Minibinder edits against the exodeoxyribonuclease 7 small subunit

Target, exodeoxyribonuclease 7 small subunit: MADKRSGQFEEAMKQLEEIVAKLDSGDANLDEAVELFKKGLALSKKCETLLKAAQDQIDSAMDQDKSAGTNEDLPF
Starting binder, the first current lead: SAKELVREMMERQRELLKKLIDDGKAAIAAIEAADEGDDDKDDELDEAEDEFAELVSEAEDHLDDVEDRLR

Folding the sequences together gives this model.
Amino acid sequence: MADKRSGQFEEAMKQLEEIVAKLDSGDANLDEAVELFKKGLALSKKCETLLKAAQDQIDSAMDQDKSAGTNEDLPF
Amino acid sequence: SAKELVREMMERQRELLKKLIDDGKAAIAAIEAADEGDDDKDDELDEAEDEFAELVSEAEDHLDDVEDRLR
């Protein structure tokens, strides 16, 4: 329930879905459509940043696992 | 597993980003086609088209990066 990463990702995805829906609706004029696309791209990059952070946490955990196993084997 | 969860989230992002690019291009093309077309081009229309071209290029690079991470 207090998982900030999951909530931030889902909110960004929701906003991106709303932007895609607005583009599909045909209500936007040219300036609005370009601005919607720009905002959608920014939201997609936010999603990637959040996913990169999650991937880095996974890689760090795997690195600790490898380091613990590798280092202990080598000294012994 | 956390690895599989992140991969699923990345696939969701990829699919939505693809939709953004495709629907954005289609929306802009439809707007340009619906413009009266015979009017003199003005600077604001050119600026919007240039900005869109830059954004599409950036979005396609972003999509490539996302897809590379999924490999």
């Amino acid at each position: 329930m207090a998982d900030k990463r999951s909530g931030q990702f889902e909110e960004a995805m929701k906003q991106l879905e709303e932007i895609v829906a607005k583009l599909d609706s045909g209500d936007a004029n040219l300036d609005e459509a370009v601005e919607l696309f720009k905002k959608g791209l920014a939201l997609s990059k936010k999603c990637e940043t959040l996913l990169k952070a999650a991937q880095d946490q996974i890689d760090s955990a795997m690195d600790q696992d490898k380091s613990a196993g590798t280092n202990e084997d080598l000294p012994f | 597993s956390a690895k599989e969860l992140v991969r699923e989230m990345m696939e969701r992002q990829r699919e939505l980003l693809k939709k953004l690019i495709d629907d954005g291009k289609a929306a802009i093309a439809a707007i340009e086609a619906a413009d009266e077309g015979d009017d003199d081009k003005d600077d604001e229309l050119d600026e919007a088209e240039d900005e869109f071209a830059e954004l599409v290029s950036e979005a396609e690079d972003h999509l490539d990066d996302v897809e590379d991470r999924l490999r």

All structures and rankings below are computed from modelled interfaces, not measured, so whether any of these designs really binds is unknown.

1. The first design combined V to I at position 6, L to F at position 16 and L to E at position 55, and it ranked far worse than the starting binder in silico. I6 still met target I58 and added A54 and Q55, while F16 kept L16's neighbours, target M13, L16 and E17. E55 stayed against target F37 and K38. A likely problem is the charge that E55 brought to the aromatic F37, though the edits were not separated. The lead stayed as it was.

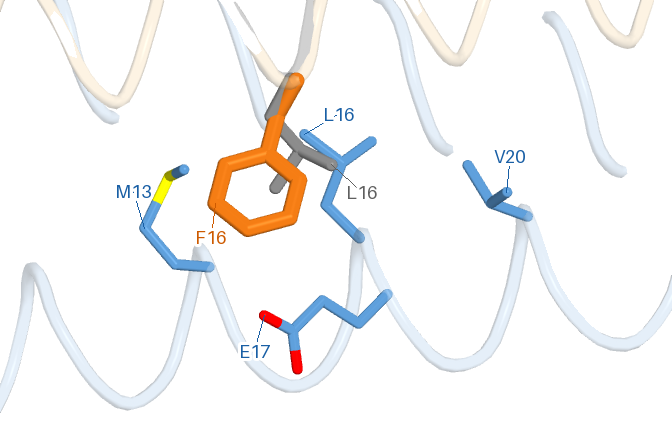
L16F with target M13, L16, E17 and V20; the old side chain is gray, the new one orange and the target's residues blue. Here and below, any dashes link polar atoms that lie close in one sampled model; a bond that most other predictions lack is treated as absent in the text.

2. K to V at position 3 and R to W at position 69 gave a design that ranked level with the current lead in silico. Binder K3 had rested on target M62; V3 made only light contact with Q55, I58 and M62. At the other end of the interface, W69 kept R69's contact with target K52 and reached Q55 as well. Both sites probably sit at the edge, where a change of side chain matters little. The lead was kept.

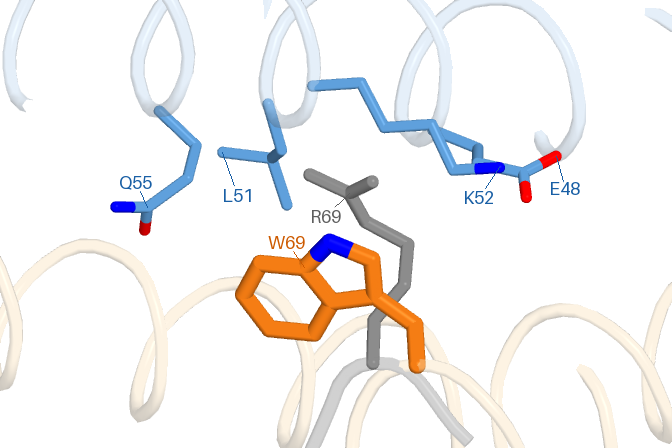
R69W with target E48, L51, K52 and Q55.

3. With K to L at position 19 and A to W at position 59, the next design underperformed the current lead by a wide margin in silico. K19 had only grazed target V20, and L19 touched nothing steadily. A59 had sat against target F37 and L41, but W59 lost both and brushed S44 and E48 instead. Binder Q13 also lost a hydrogen bond to S44. Tryptophan was probably too bulky for alanine's place. The lead did not change.

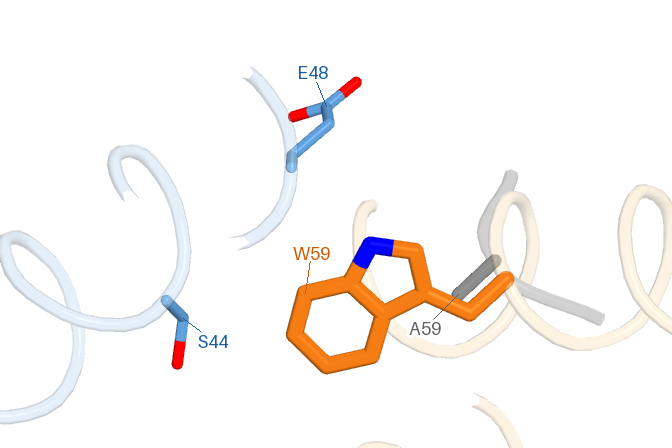
A59W with target S44 and E48, the old binder laid onto the new pose.

4. This design carried R to K at position 12, L to Y at position 17 and A to I at position 59; it ranked far below the current lead in silico. K12 lost R12's salt bridge with target E10 and lay on M13 instead. Y17 gained hydrogen bonds to S44 and E48, while I59 kept A59's contacts with F37 and L41. Q13 again lost a hydrogen bond to S44. New polar contacts evidently did not make up for the rest, and the contacts do not show which edit cost most. The lead stood.

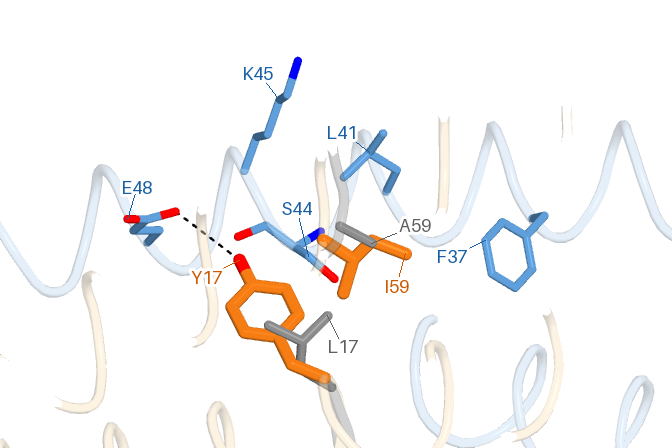
A59I and L17Y with target F37, L41, S44, K45 and E48.

5. A to P at position 2, L to F at position 20 and R to Q at position 69 went in together, and the design outperformed the current lead in silico. P2 stayed on target I58 and Q69 on K52. F20 kept L20's contacts with target L16, V20, F37 and G40 and extended them to I19, L23 and L41. The larger aromatic ring probably filled this greasy area better, but the three edits were never tested apart. All three were carried forward in the new lead.

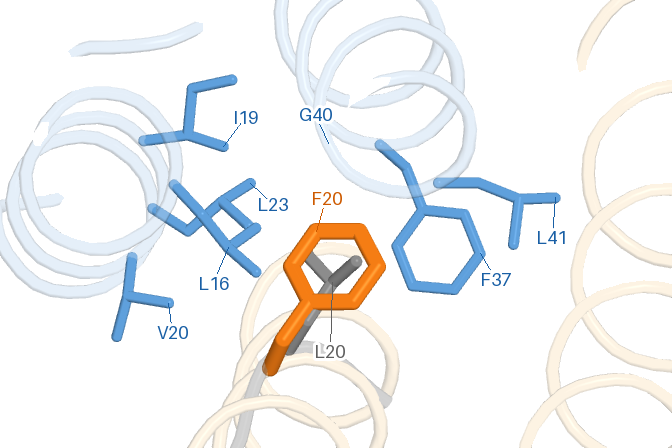
L20F with target L16, I19, V20, L23, F37, G40 and L41.

6. L to Y at position 16 and F to L at position 52 produced a design that ranked worse than the current lead in silico. Y16 held target M13 and E17 but exchanged L16 for V20. L52 still touched F37, as F52 had, though without an aromatic ring. Binder K19 gained a salt bridge with target D24, which did not rescue the design. Tyrosine's polar hydroxyl may suit this mostly greasy stretch less well than leucine. The lead remained in place.

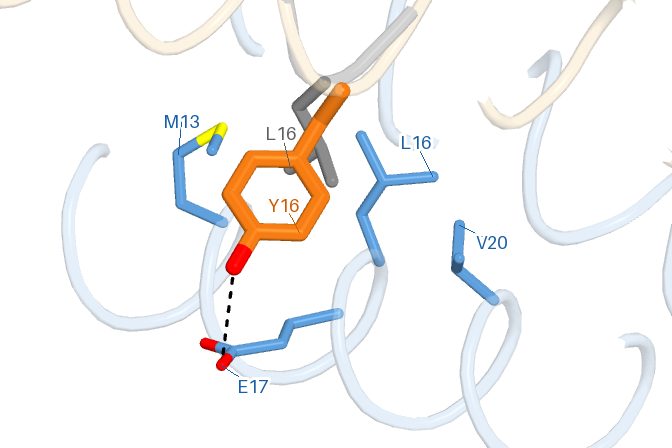
L16Y with target M13, L16, E17 and V20.

7. Three edits on one stretch of helix 1, F to M at position 20, I to Y at position 21 and G to M at position 24, made a design that underperformed heavily in silico against the current lead. M20 kept only V20 and G40 from F20's broad set of target contacts. Y21 lost I21's light touch on F37, while M24 gained a firmer one. The whole binder moved on the target, perhaps because the added bulk no longer fitted there. The lead was unchanged.

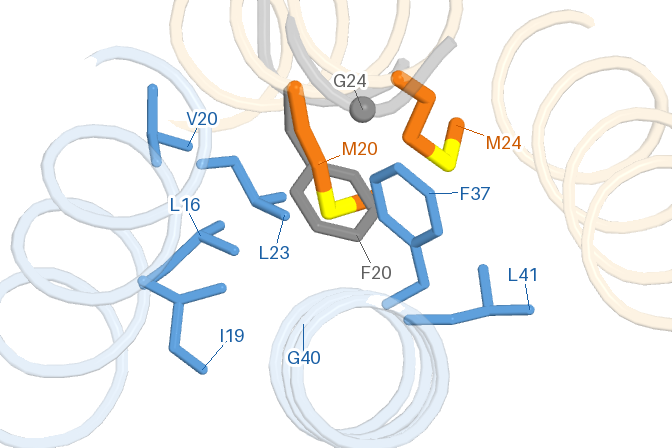
F20M and G24M with target L16, I19, V20, L23, F37, G40 and L41.

8. L to I at position 55 and A to M at position 59 left the design ranked far worse than the current lead in silico. Yet I55 still met target F37 and K38, and M59 still met F37 and L41. Losses appeared elsewhere: binder F20 let go of L41, and Q13 of E48. The longer methionine may have crowded the helices, but the contacts alone do not explain so large a drop. The lead carried on.

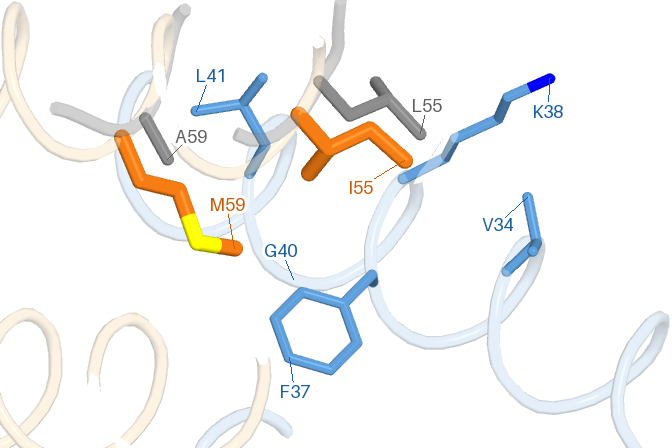
L55I and A59M with target V34, F37, K38, G40 and L41.

9. K to M at position 3, L to Y at position 55 and E to Q at position 58 made a design that ranked about equal to the current lead in silico. M3 kept K3's contact with target I58 and added Q55. Y55 held F37 and K38, and Q58 brushed L41 and K45 much as E58 had. Tyrosine, large and aromatic, can probably cover F37 as leucine does. The lead was retained.

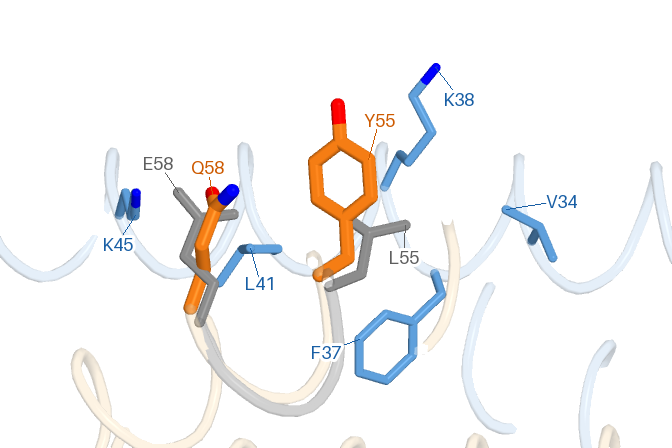
L55Y and E58Q with target V34, F37, K38, L41 and K45.

10. M to T at position 10 and R to E at position 12 yielded a design ranked far worse than the current lead in silico. M10 had rested on target L51, whereas T10 only grazed A33. R12's salt bridge with E10 disappeared, and E12 found no lasting partner. The binder also shifted on the target. Putting a negative charge where a positive one had faced E10 probably hurt, though the smaller, more polar T10 may share the blame. The lead stayed put.

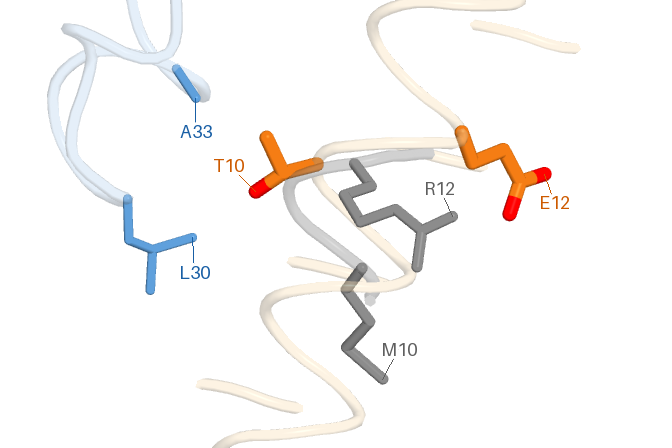
R12E and M10T with target L30 and A33, the old binder laid onto the new pose.

11. The design with V to K at position 6, D to Y at position 23 and F to E at position 52 fell far short of the current lead in silico. K6 gained a hydrogen bond to target Q55, and Y23 gained one to D24, removing a like-charge clash there. E52 remained beside F37, where F52 had been. A charged side chain against that aromatic residue is a plausible cost, outweighing the new polar contacts. The lead was not replaced.

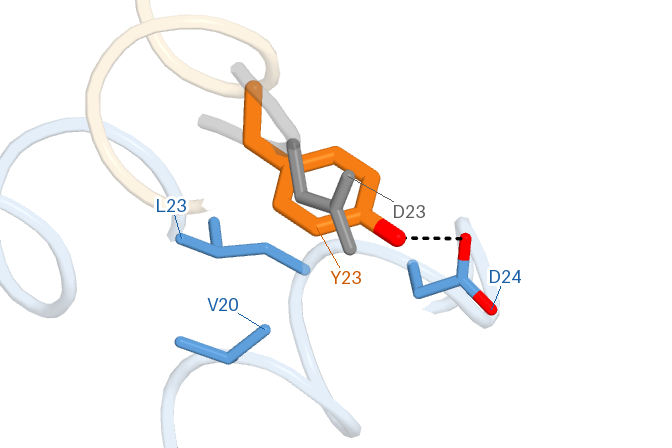
D23Y with target V20, L23 and D24.

12. K to A at position 19, I to K at position 28 and E to V at position 58 gave a design that came out even with the current lead in silico. A19 lost K19's contact with target V20, and K28 lost all of I28's contacts with L30, A33 and V34. V58 settled on L41. That greasy contact may have offset some of the loss, but the contacts do not fully explain the tie. The lead held.

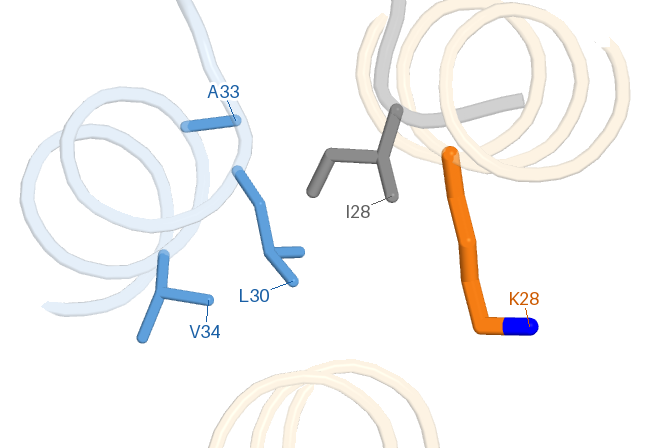
I28K with target L30, A33 and V34.

13. I to F at position 31 and E to L at position 49 were tried together, and the design ranked better than the current lead in silico. F31 kept I31's contacts with target N29 and L30 and added A33. L49 stayed on L30, where E49 had been. Both edits put more greasy surface around L30, a likely reason for the gain, though neither was tested alone. Both joined the earlier changes in the new lead.

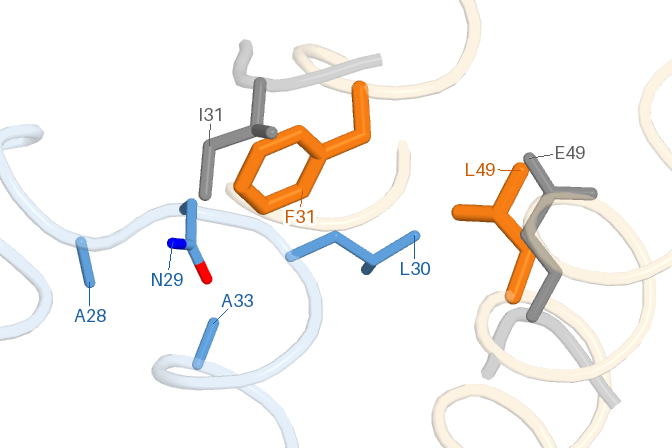
I31F and E49L with target A28, N29, L30 and A33.

14. L to F at position 5, Q to G at position 13 and L to Q at position 16 made a design that ranked far behind the current lead in silico. F5 lost L5's contact with target L74. Q13 had bonded to S44, side chain and backbone, and lain against C47 and E48; G13 kept none of this. Q16 held only L16 of its old neighbours. Glycine has no side chain to make those hydrogen bonds, which probably contributed. The lead was left alone.

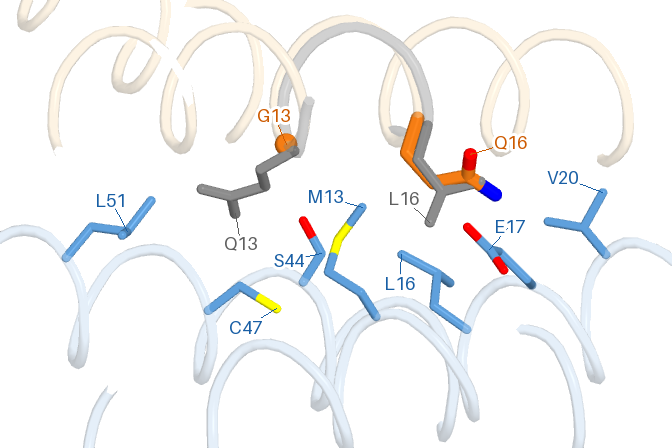
L16Q and Q13G with target M13, L16, E17, V20, S44, C47 and L51.

15. Q to L at position 13 and D to L at position 23 led to a design that trailed the current lead by a wide margin in silico. L13 met target F37 instead of S44, C47 and E48, and L23 had no lasting contact, where D23 had touched L23 beside the like-charged D24. The binder took up a different position altogether. Leucine cannot make Q13's side-chain hydrogen bonds, which may have helped loosen the original placement. The lead was kept as before.

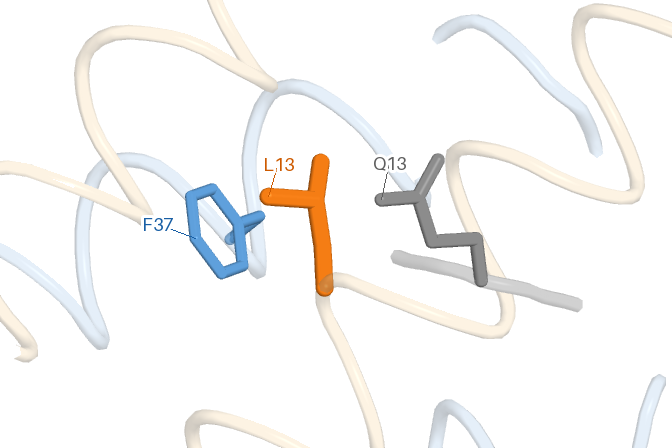
Q13L with target F37, the old binder laid onto the new pose.

16. P to V at position 2, Q to E at position 13 and F to L at position 20 resulted in a design that underperformed the current lead in silico. V2 kept target I58 but lost L74. E13 saved one hydrogen bond to S44 and the contact with C47, but lost E48, which carries the same charge. L20 gave up L16, L23 and L41. The smaller side chain at position 20 probably covered less of the greasy surface. The lead survived.

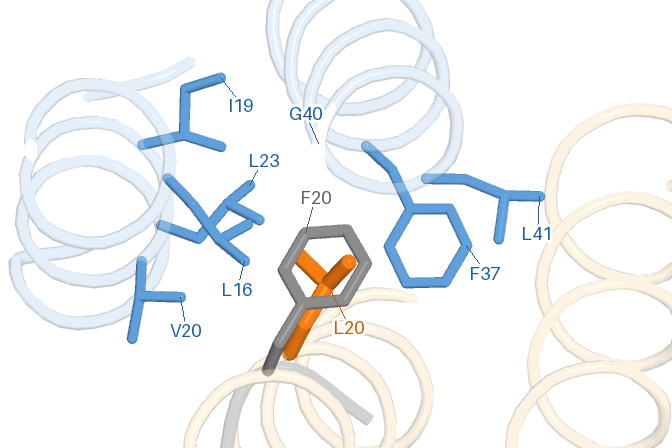
F20L with target L16, I19, V20, L23, F37, G40 and L41.

17. M to L at position 9 and E to Y at position 58 gave a design that ranked about the same as the current lead in silico. L9 stayed on target F9 and L51 but lost F76. Y58 lost E58's salt bridge with K45 and kept a light touch on L41. Leucine is greasy like methionine, which may be why the swap at position 9 cost little. The lead remained the design from trial 13.

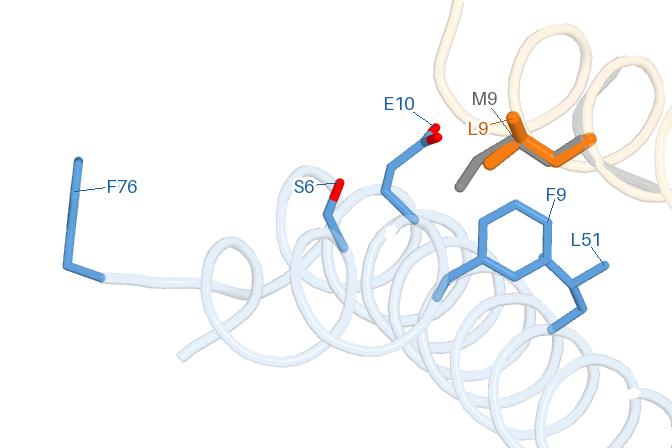
M9L with target S6, F9, E10, L51 and F76.

The best-ranked design overall is therefore the starting binder with P2, F20, F31, L49 and Q69: SPKELVREMMERQRELLKKFIDDGKAAIAAFEAADEGDDDKDDELDEALDEFAELVSEAEDHLDDVEDQLR

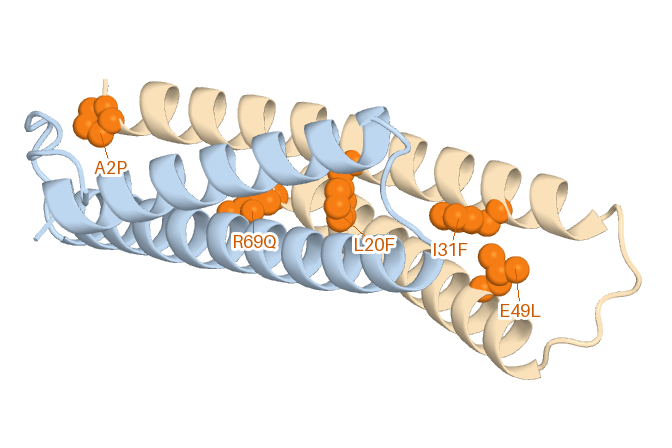
The whole final complex, target pale blue and binder pale orange, with the side chains that differ from the start as orange spheres.

What this target wants from a binder, as far as the predictions go, is a greasy core with a few well-placed polar contacts. Around target V20, L23, F37 and L41, they favor phenylalanine at position 20; the designs with leucine or methionine there ranked lower, though always with other edits. Leucine is favored at position 16, since F, Y and Q all came in losing combinations. Around L30, phenylalanine at 31 and leucine at 49 look helpful as a pair.

Against F37, position 52 favors phenylalanine, and position 55 accepts leucine or tyrosine; designs with glutamate at either ranked far worse. Position 59, between the binder and F37, favors a small alanine: every design with W, I or M there fell far behind.

The polar contacts matter too. Glutamine at 13 suits S44 and E48, and arginine at 12 suits E10; every design that changed either lost ground, again alongside other edits. H62 on S44 and E48, and E51 on K38, look useful but were never varied.

Positions 3 and 58 tolerated every change tried, and lysine at 28 and leucine at 9 each appeared in a design that held level. The things to avoid are negative charge beside F37 or E10, bulk at position 59, and trading Q13's hydrogen bonds for a greasy side chain.